Side-chain replacements in a minibinder against a methyltransferase domain-containing protein

The target is a methyltransferase domain-containing protein from Alphaproteobacteria.

Target sequence: MAPGPVEDAYTRMDRMYRYQRYVYDLTRKYYLFGRDRLIAELPAQPGEHICEVGCGTARNLIALALRFPATQFYGVDASAEILRTAAANVSRQRLESKITLAVGLAQNVSPGVFGLQQPFDRIIFSYALSIMDDWRAALEQGLRQLKPGGTLHIVDFGDQAGLPVWFKTMLGAWLARFHVRFRPEVRAAGEAWMNAGHGRMSFRPVLRGYAYRLDFVKAAAGAPLDLPIVGNPT

Starting binder sequence: MTEEQKEKLRELTERAKEFIERADKLDPEDRMLARISLLFGFDVLEDNPEKLDDFEEGLDNMIEEYEDLLDDDDN

A model of the two together, with the target as the first chain:
Amino acid sequence: MAPGPVEDAYTRMDRMYRYQRYVYDLTRKYYLFGRDRLIAELPAQPGEHICEVGCGTARNLIALALRFPATQFYGVDASAEILRTAAANVSRQRLESKITLAVGLAQNVSPGVFGLQQPFDRIIFSYALSIMDDWRAALEQGLRQLKPGGTLHIVDFGDQAGLPVWFKTMLGAWLARFHVRFRPEVRAAGEAWMNAGHGRMSFRPVLRGYAYRLDFVKAAAGAPLDLPIVGNPT
Amino acid sequence: MTEEQKEKLRELTERAKEFIERADKLDPEDRMLARISLLFGFDVLEDNPEKLDDFEEGLDNMIEEYEDLLDDDDN
Repeated sequence: MAPGPVEDAYTRMDRMYRYQRYVYDLTRKYYLFGRDRLIAELPAQPGEHICEVGCGTARNLIALALRFPATQFYGVDASAEILRTAAANVSRQRLESKITLAVGLAQNVSPGVFGLQQPFDRIIFSYALSIMDDWRAALEQGLRQLKPGGTLHIVDFGDQAGLPVWFKTMLGAWLARFHVRFRPEVRAAGEAWMNAGHGRMSFRPVLRGYAYRLDFVKAAAGAPLDLPIVGNPT
Repeated sequence: MTEEQKEKLRELTERAKEFIERADKLDPEDRMLARISLLFGFDVLEDNPEKLDDFEEGLDNMIEEYEDLLDDDDN
């Protein structure tokens, strides 16, 4: 029995989807590039308290806790459902004593949410600010909740300045489809903070602008932060 | 998706697969960029088959650029 036109077309679509999945399987671990390098380069010290804002399934926190067994980690995410998965992942690795998770909005993160009586030594935003409407409030809260001398560590989608047009077109379509936005305002906020004396910023593009790394070291001395919002010019 | 669009998608998928296998010879960054762009391109087509011609143009331009990098001949 020969397949009908509909069955033959359906069979061809299944084959094409299988090839697309093959490409996806080869590349999916790379589309959040720079995340693993941030983990590898993080200069965590024994006794530090480190928070990831937008921690998702706790992938980064688990990797860090395995690498830095004398460091305490904290994760916040707005999705209780995602955090149930994160808790299961943490339990599977037997890291419950090293990683504390809490449901909450990024702009409300504080040590008190986790029962911690001191500011964080480091706060991580890994591919988080590009998906937040309230990114500025989240970023400012992160700076507030750092110790003097503490560090914000950011990795996120970049400006693509060193990438070919064909790459920008494909990535841009993808970002738009999934409501992911490059946020040049994040760098601008860090520059404004540095110029106002709140700390020192380092910034570097990653993979020709596919992503960026931004580290902001909070000043060792200073008054409580009440920073003006650095708006995006229209 | 029309039958013409399905046939074009099949052709582009085969060309992308062949290119990915050759991309192992690229520097690690170029290899990653090529793979990431194909991931993004195919993922968009899943919901937007009208973008097939744009994807083909992007694929052609990518392949041509990397052929020049792999082989400094008269490509």

All structures and effects on binding described here come from computation, not from experiment.

The first variant changes the binder's S to E at position 37 and M to Y at position 62, and it ranks far lower than the starting design. In the parent sequence, S37 on helix 2 lies against target W166, F167 and M170, while M62 on helix 3 touches W166. The variant has no reliably modelled binding position. Burying a carboxylate among these nonpolar side chains could be costly, but either replacement may be responsible. Both are discarded.

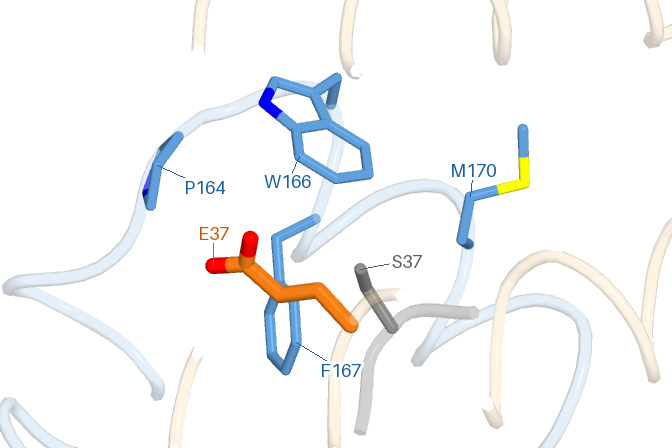
S to E at binder position 37 beside target W166, F167 and M170, with the old side chain gray, the new one orange and target residues blue. Throughout, dashed lines are the polar contacts of just the one model drawn; a bond that most other predictions lack is treated as absent in the text.

Replacing I with K at position 36, together with L with V at position 38, is predicted to destabilize the complex. Binder I36 rests among target Y30, F167 and Y210, whereas L38 only grazes target V23. No dependable arrangement emerges for the variant. A charged lysine seems poorly suited to the surroundings of I36, although its effect cannot be separated from that of the valine. The parent sequence stays.

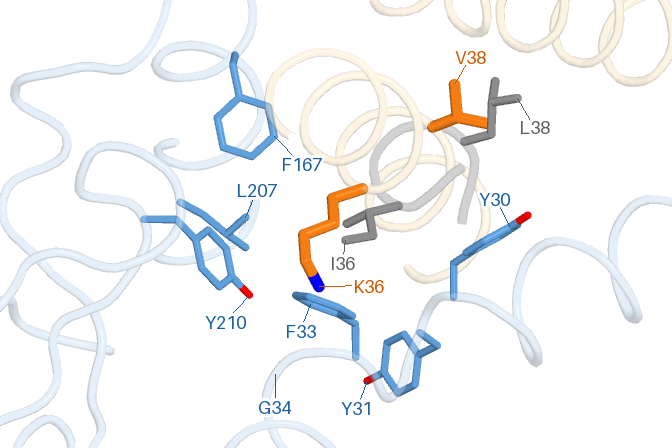
I to K at binder position 36 and L to V at position 38, with target Y30, F167 and Y210.

With L to I at position 33, the binder ranks higher. The leucine, on helix 2, contacts target L163, F167 and L207. Isoleucine keeps all three and adds W166 and R208, although binder D43 loses contact with target F178. The two side chains are equal in size and similarly nonpolar, so the gain probably comes from shape, with branching nearer the backbone fitting this surface better. This variant becomes the parent sequence.

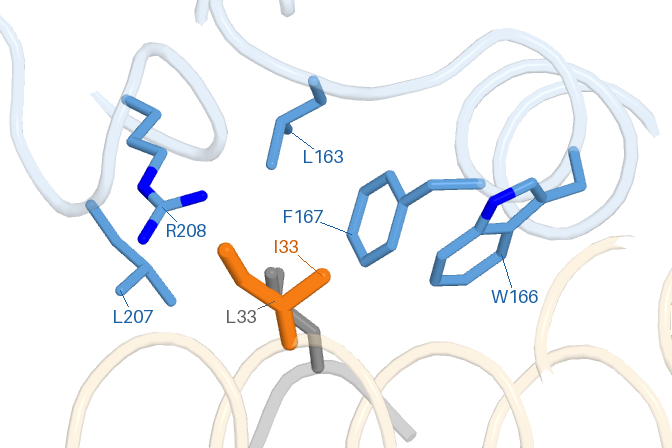
L to I at binder position 33, among target L163, W166, F167, L207 and R208.

A variant combining L to V at position 38 with M to I at position 62 ranks much lower and is dropped. Binder L38 has only a marginal contact with target V23, and M62 lies against target W166. Both new residues are beta-branched and less favorable in helices than those they replace, which might disturb the binder's fold. With no trustworthy model of the complex, neither can be singled out.

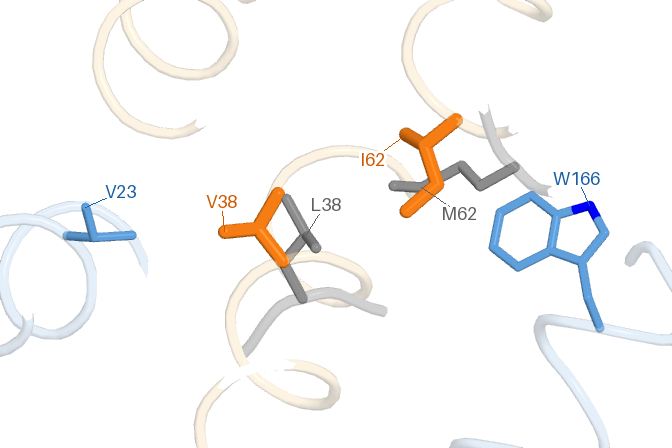
M to I at binder position 62 and L to V at position 38, with target W166 and V23.

Changing F to T at position 42 is predicted to destabilize the complex severely. In the parent sequence, this helix 2 phenylalanine leans on target V23, and with threonine the binder cannot be placed with confidence. A small polar side chain presumably cannot cover the same surface. The effect is larger than that modest contact suggests, so the ring may also support the binder's own structure. F42 is retained.

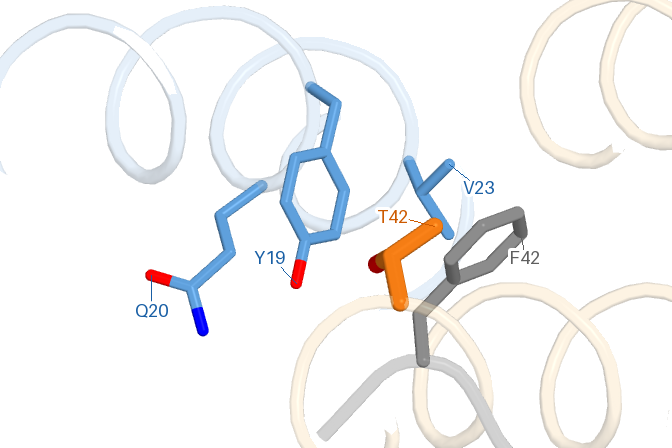
F to T at binder position 42, with the variant overlaid on the earlier pose near target Y19, Q20 and V23.

V to M at position 44 gives a variant that ranks lower. Binder V44 fits against target A173 and W174, but methionine keeps only the contact with A173. The longer, more flexible chain apparently fits less well against the tryptophan than the compact valine, which stays.

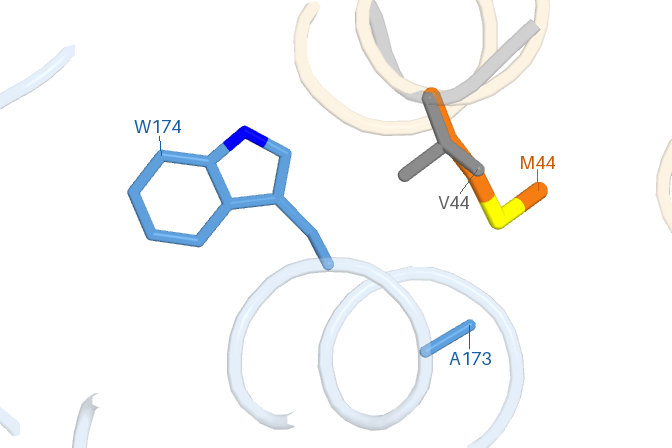
V to M at binder position 44, next to target A173 and W174.

The replacement of F with L at position 40 also ranks below the parent sequence. Binder F40 reaches target Y31, L171, W174 and Y210, while leucine holds L171 and W174 and loses both tyrosines. Binder D43 and V44 gain contacts with target R177, including a salt bridge from D43, but these do not make up the difference. The broad ring seems necessary to span this aromatic pocket, and it is kept.

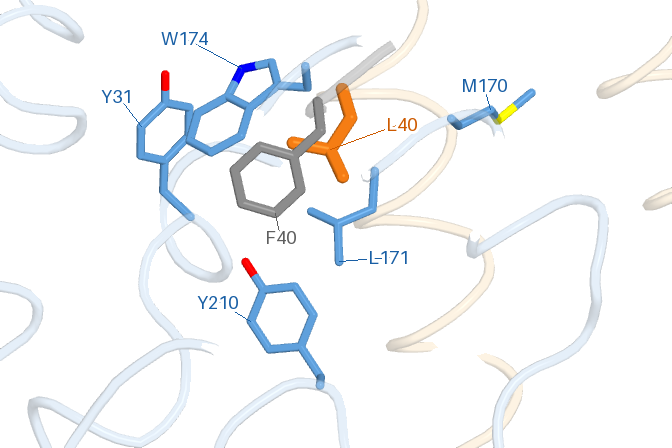
F to L at binder position 40, among target Y31, L171, W174 and Y210.

Together, E to S at position 29 and I to V at position 36 are predicted to destabilize the complex greatly. Binder E29 touches target L207 and forms a salt bridge with target R208, and I36 sits against target Y30, F167 and Y210. Serine removes the charge, while valine offers less nonpolar surface. Either loss could explain why no convincing complex is obtained, and neither replacement is carried forward.

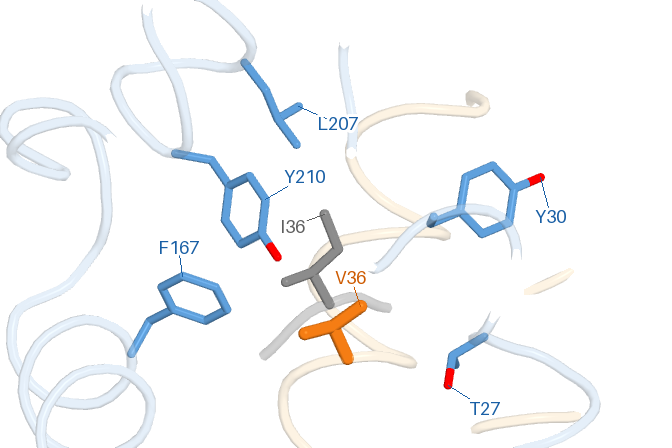
I to V at binder position 36, near target Y30, F167 and Y210.

S to F at position 37 is predicted to stabilize the complex. The phenylalanine meets the same target residues as the serine, W166, F167 and M170, but its ring probably covers them more fully than a small hydroxyl-bearing side chain can. Elsewhere, binder D43 gains a salt bridge and a backbone hydrogen bond with target R177, and binder V44 reaches target M170. Since a large residue fits here, any harm from the earlier glutamate more likely arose from charge than from size. F37 joins I33 in the parent sequence.

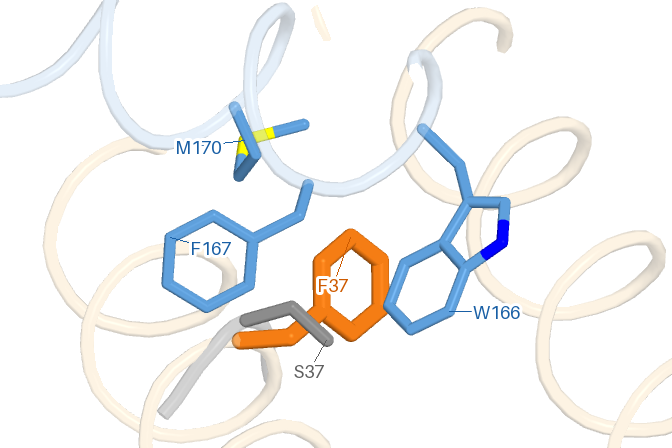
S to F at binder position 37, against target W166, F167 and M170.

M to W at position 1 leaves the ranking about the same. The binder's terminal methionine has no consistent target contact at this stage, and tryptophan merely brushes target Y17. Binder D43 gains a contact with target F178 but loses its salt bridge to R177. A large ring probably adds little on a loose chain end where it is hardly buried, and M1 remains.

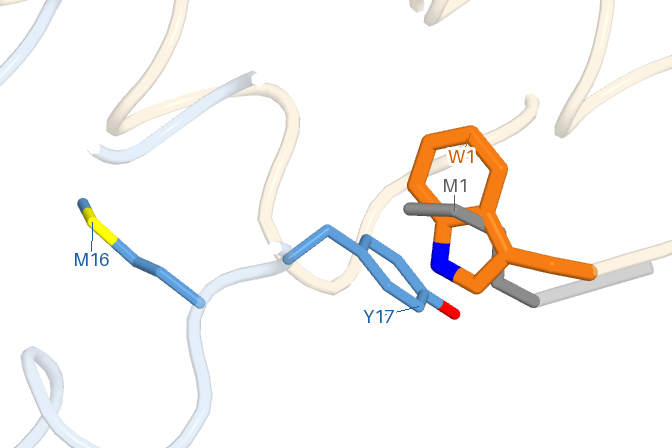
M to W at binder position 1, near target M16 and Y17.

The variant with E to F at position 29 and G to F at position 58 ranks far lower, and the parent sequence stands. The first replacement removes the charge that pairs with target R208. The second puts a bulky ring on helix 3, where glycine only just meets target W166. Lost charge pairing and crowding are both plausible causes, but the variant's position on the target is too uncertain to tell them apart.

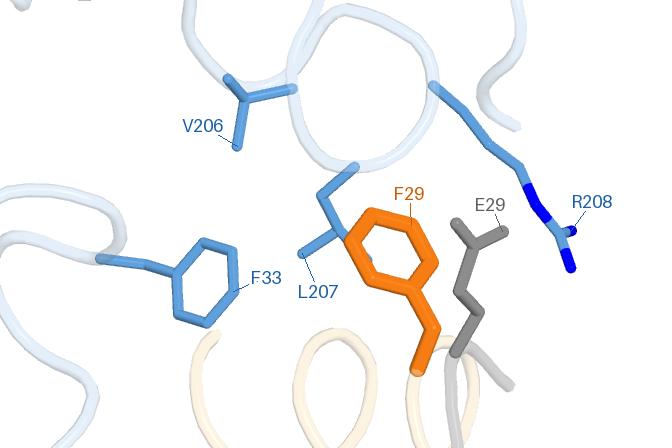
E to F at binder position 29, with the variant overlaid on the earlier pose near target L207 and R208.

N to Q at position 48 makes no appreciable difference to the ranking. Asparagine in this binder loop skims target R177, and the longer glutamine skims both A173 and R177. Neither amide makes a firm contact, which is consistent with a tolerant position at the rim of the interface. N48 is left in place.

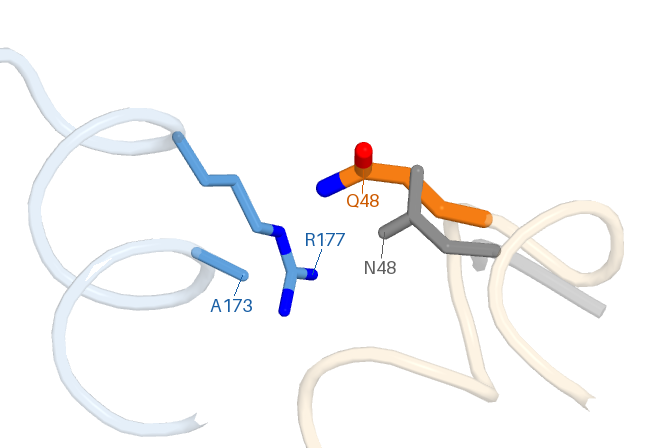
N to Q at binder position 48, beside target A173 and R177.

Changing I back to L at position 33, now with F37 present, ranks lower. Leucine contacts target L163, F167, L207 and R208 but lacks isoleucine's contact with W166, and binder R10 also loses touch with target Y19. The preference for isoleucine thus holds with either serine or phenylalanine at position 37. In both comparisons only isoleucine reaches W166, a likely source of its advantage. I33 stays.

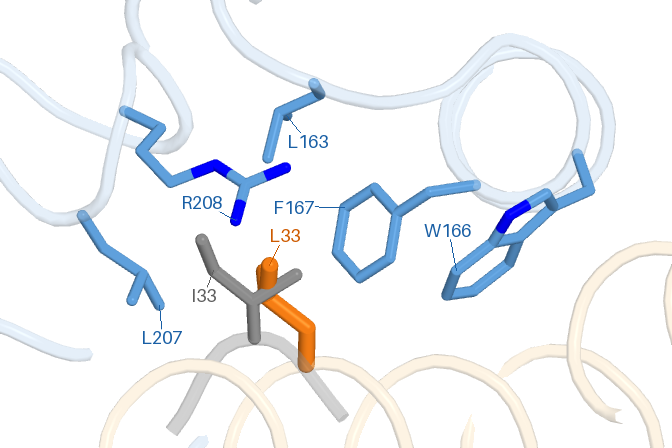
I to L at binder position 33, among target L163, W166, F167, L207 and R208.

A variant with E to D at position 65 ranks level with the parent sequence. Both acidic side chains on helix 3 form a hydrogen bond with target W166, while binder R10 trades a contact with target Y19 for one with M16. The shorter side chain evidently serves as well as an acceptor, and E65 is kept.

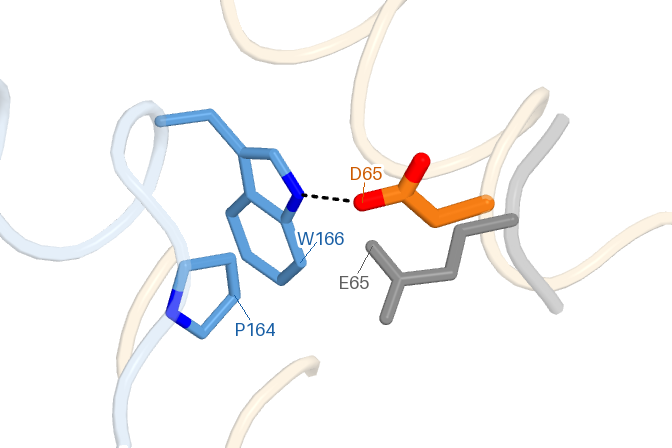
E to D at binder position 65, near target P164 and W166.

The pair K to E at position 17 and R to Y at position 35 ranks higher. On helix 1, glutamate lies against target Y22 just as lysine did. On helix 2, tyrosine keeps arginine's contacts with target T27 and Y30 but gives up its hydrogen bond to Y30. Binder K6 gains a backbone hydrogen bond with target Y19, and binder D43 a contact with target R12. A ring may suit the surface around Y30, and removing positive charge may help near the target's basic residues, but the contacts do not show which replacement matters. Both enter the parent sequence.

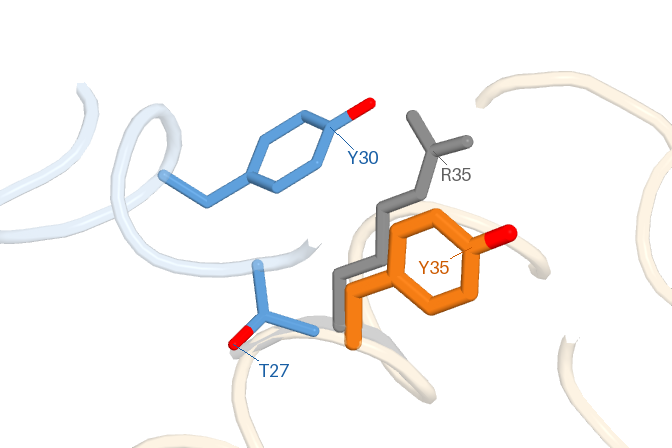
R to Y at binder position 35, against target T27 and Y30.

L to Y at position 39 with D to L at position 54 is predicted to leave the stability of the complex essentially unchanged. Tyrosine touches the same target residues as leucine: Y24, T27, R28 and Y31. On helix 3, L54 reaches target T169 and M170, where aspartate had no lasting contact. Meanwhile, binder M1 and L9 lose contact with target Y17, and the hydrogen bond from K6 disappears. Gains and losses may cancel, and the pair is not adopted.

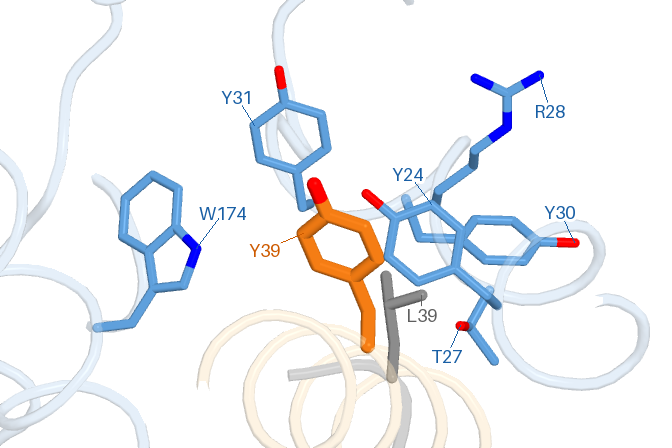
L to Y at binder position 39, among target Y24, T27, R28 and Y31.

G to Q at position 58 is predicted to destabilize the complex. Glutamine presses on target W166 and T169, where glycine hardly touched W166, and the binder shifts on the target. New contacts appear, including a salt bridge between binder E17 and target R15, while M1, K6 and L9 lose contacts with target Y17 and Y19. The shift suggests that there is little room for a large side chain, as may also have been true of phenylalanine here. G58 is retained.

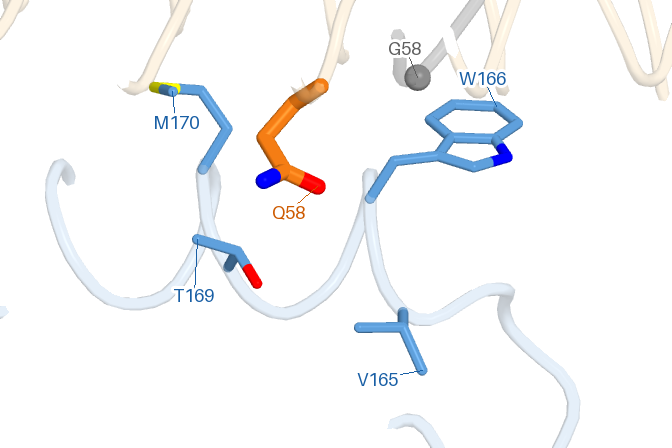
G to Q at binder position 58, next to target W166 and T169.

With D to V at position 43, the variant ranks lower. Binder D43 forms salt bridges with target R12 and R177, a hydrogen bond with W174 and a backbone hydrogen bond with R177. Valine makes only nonpolar contacts with target Y24 and W174, and the binder's N-terminal region loses contacts with target Y17 and Y19. Those nonpolar contacts probably cannot substitute for a carboxylate between two arginines, so D43 stays.

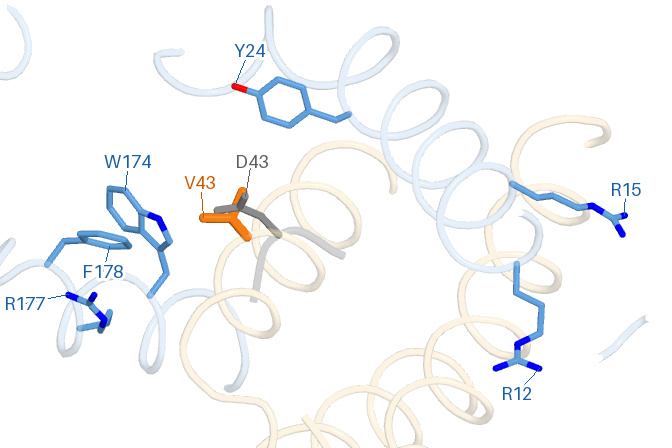
D to V at binder position 43, with target R12, Y24, W174 and R177.

The best design carries K to E at position 17, L to I at position 33, R to Y at position 35 and S to F at position 37. It ranks far higher than the starting design, and its interface is modelled with confidence.

Final binder sequence: MTEEQKEKLRELTERAEEFIERADKLDPEDRMIAYIFLLFGFDVLEDNPEKLDDFEEGLDNMIEEYEDLLDDDDN

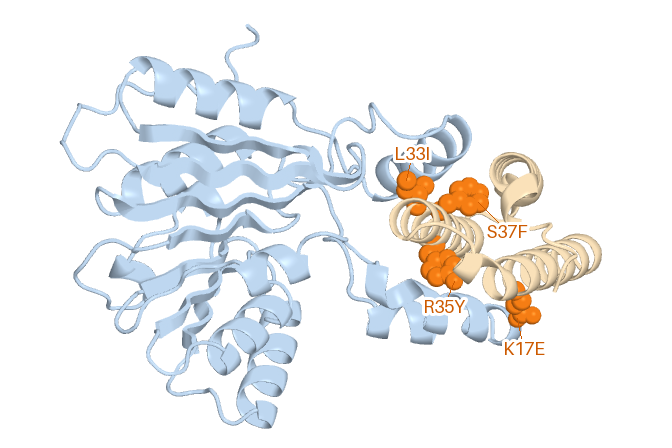
The whole final complex, with the target pale blue, the binder pale orange and side chains that differ from the start as orange spheres.

For this target, the predictions favor a binder whose helix 2 presents closely fitted nonpolar side chains to an aromatic-rich surface. The best-supported choices are isoleucine at 33 and phenylalanine at 37 against target W166 and F167, phenylalanine at 40 between target Y31, W174 and Y210, phenylalanine at 42 on target V23, and compact valine at 44 against target W174. I36 belongs to this core too, although it is only ever changed alongside another residue. Likewise, E17 and Y35 are supported only as a pair.

Around the core, the predictions favor acidic residues facing the target's arginines, most clearly D43 between R12 and R177, and less certainly E29 beside R208. Helix 3 lies against target W166, with glycine preferred at 58 and either acidic residue accepted at 65. Positions 1 and 48 tolerate the replacements tried. The changes to avoid are shrinking the rings at 40 and 42, lengthening the side chain at 44, crowding position 58, removing the charge at 43 and, probably, burying a charge at 36 or 37.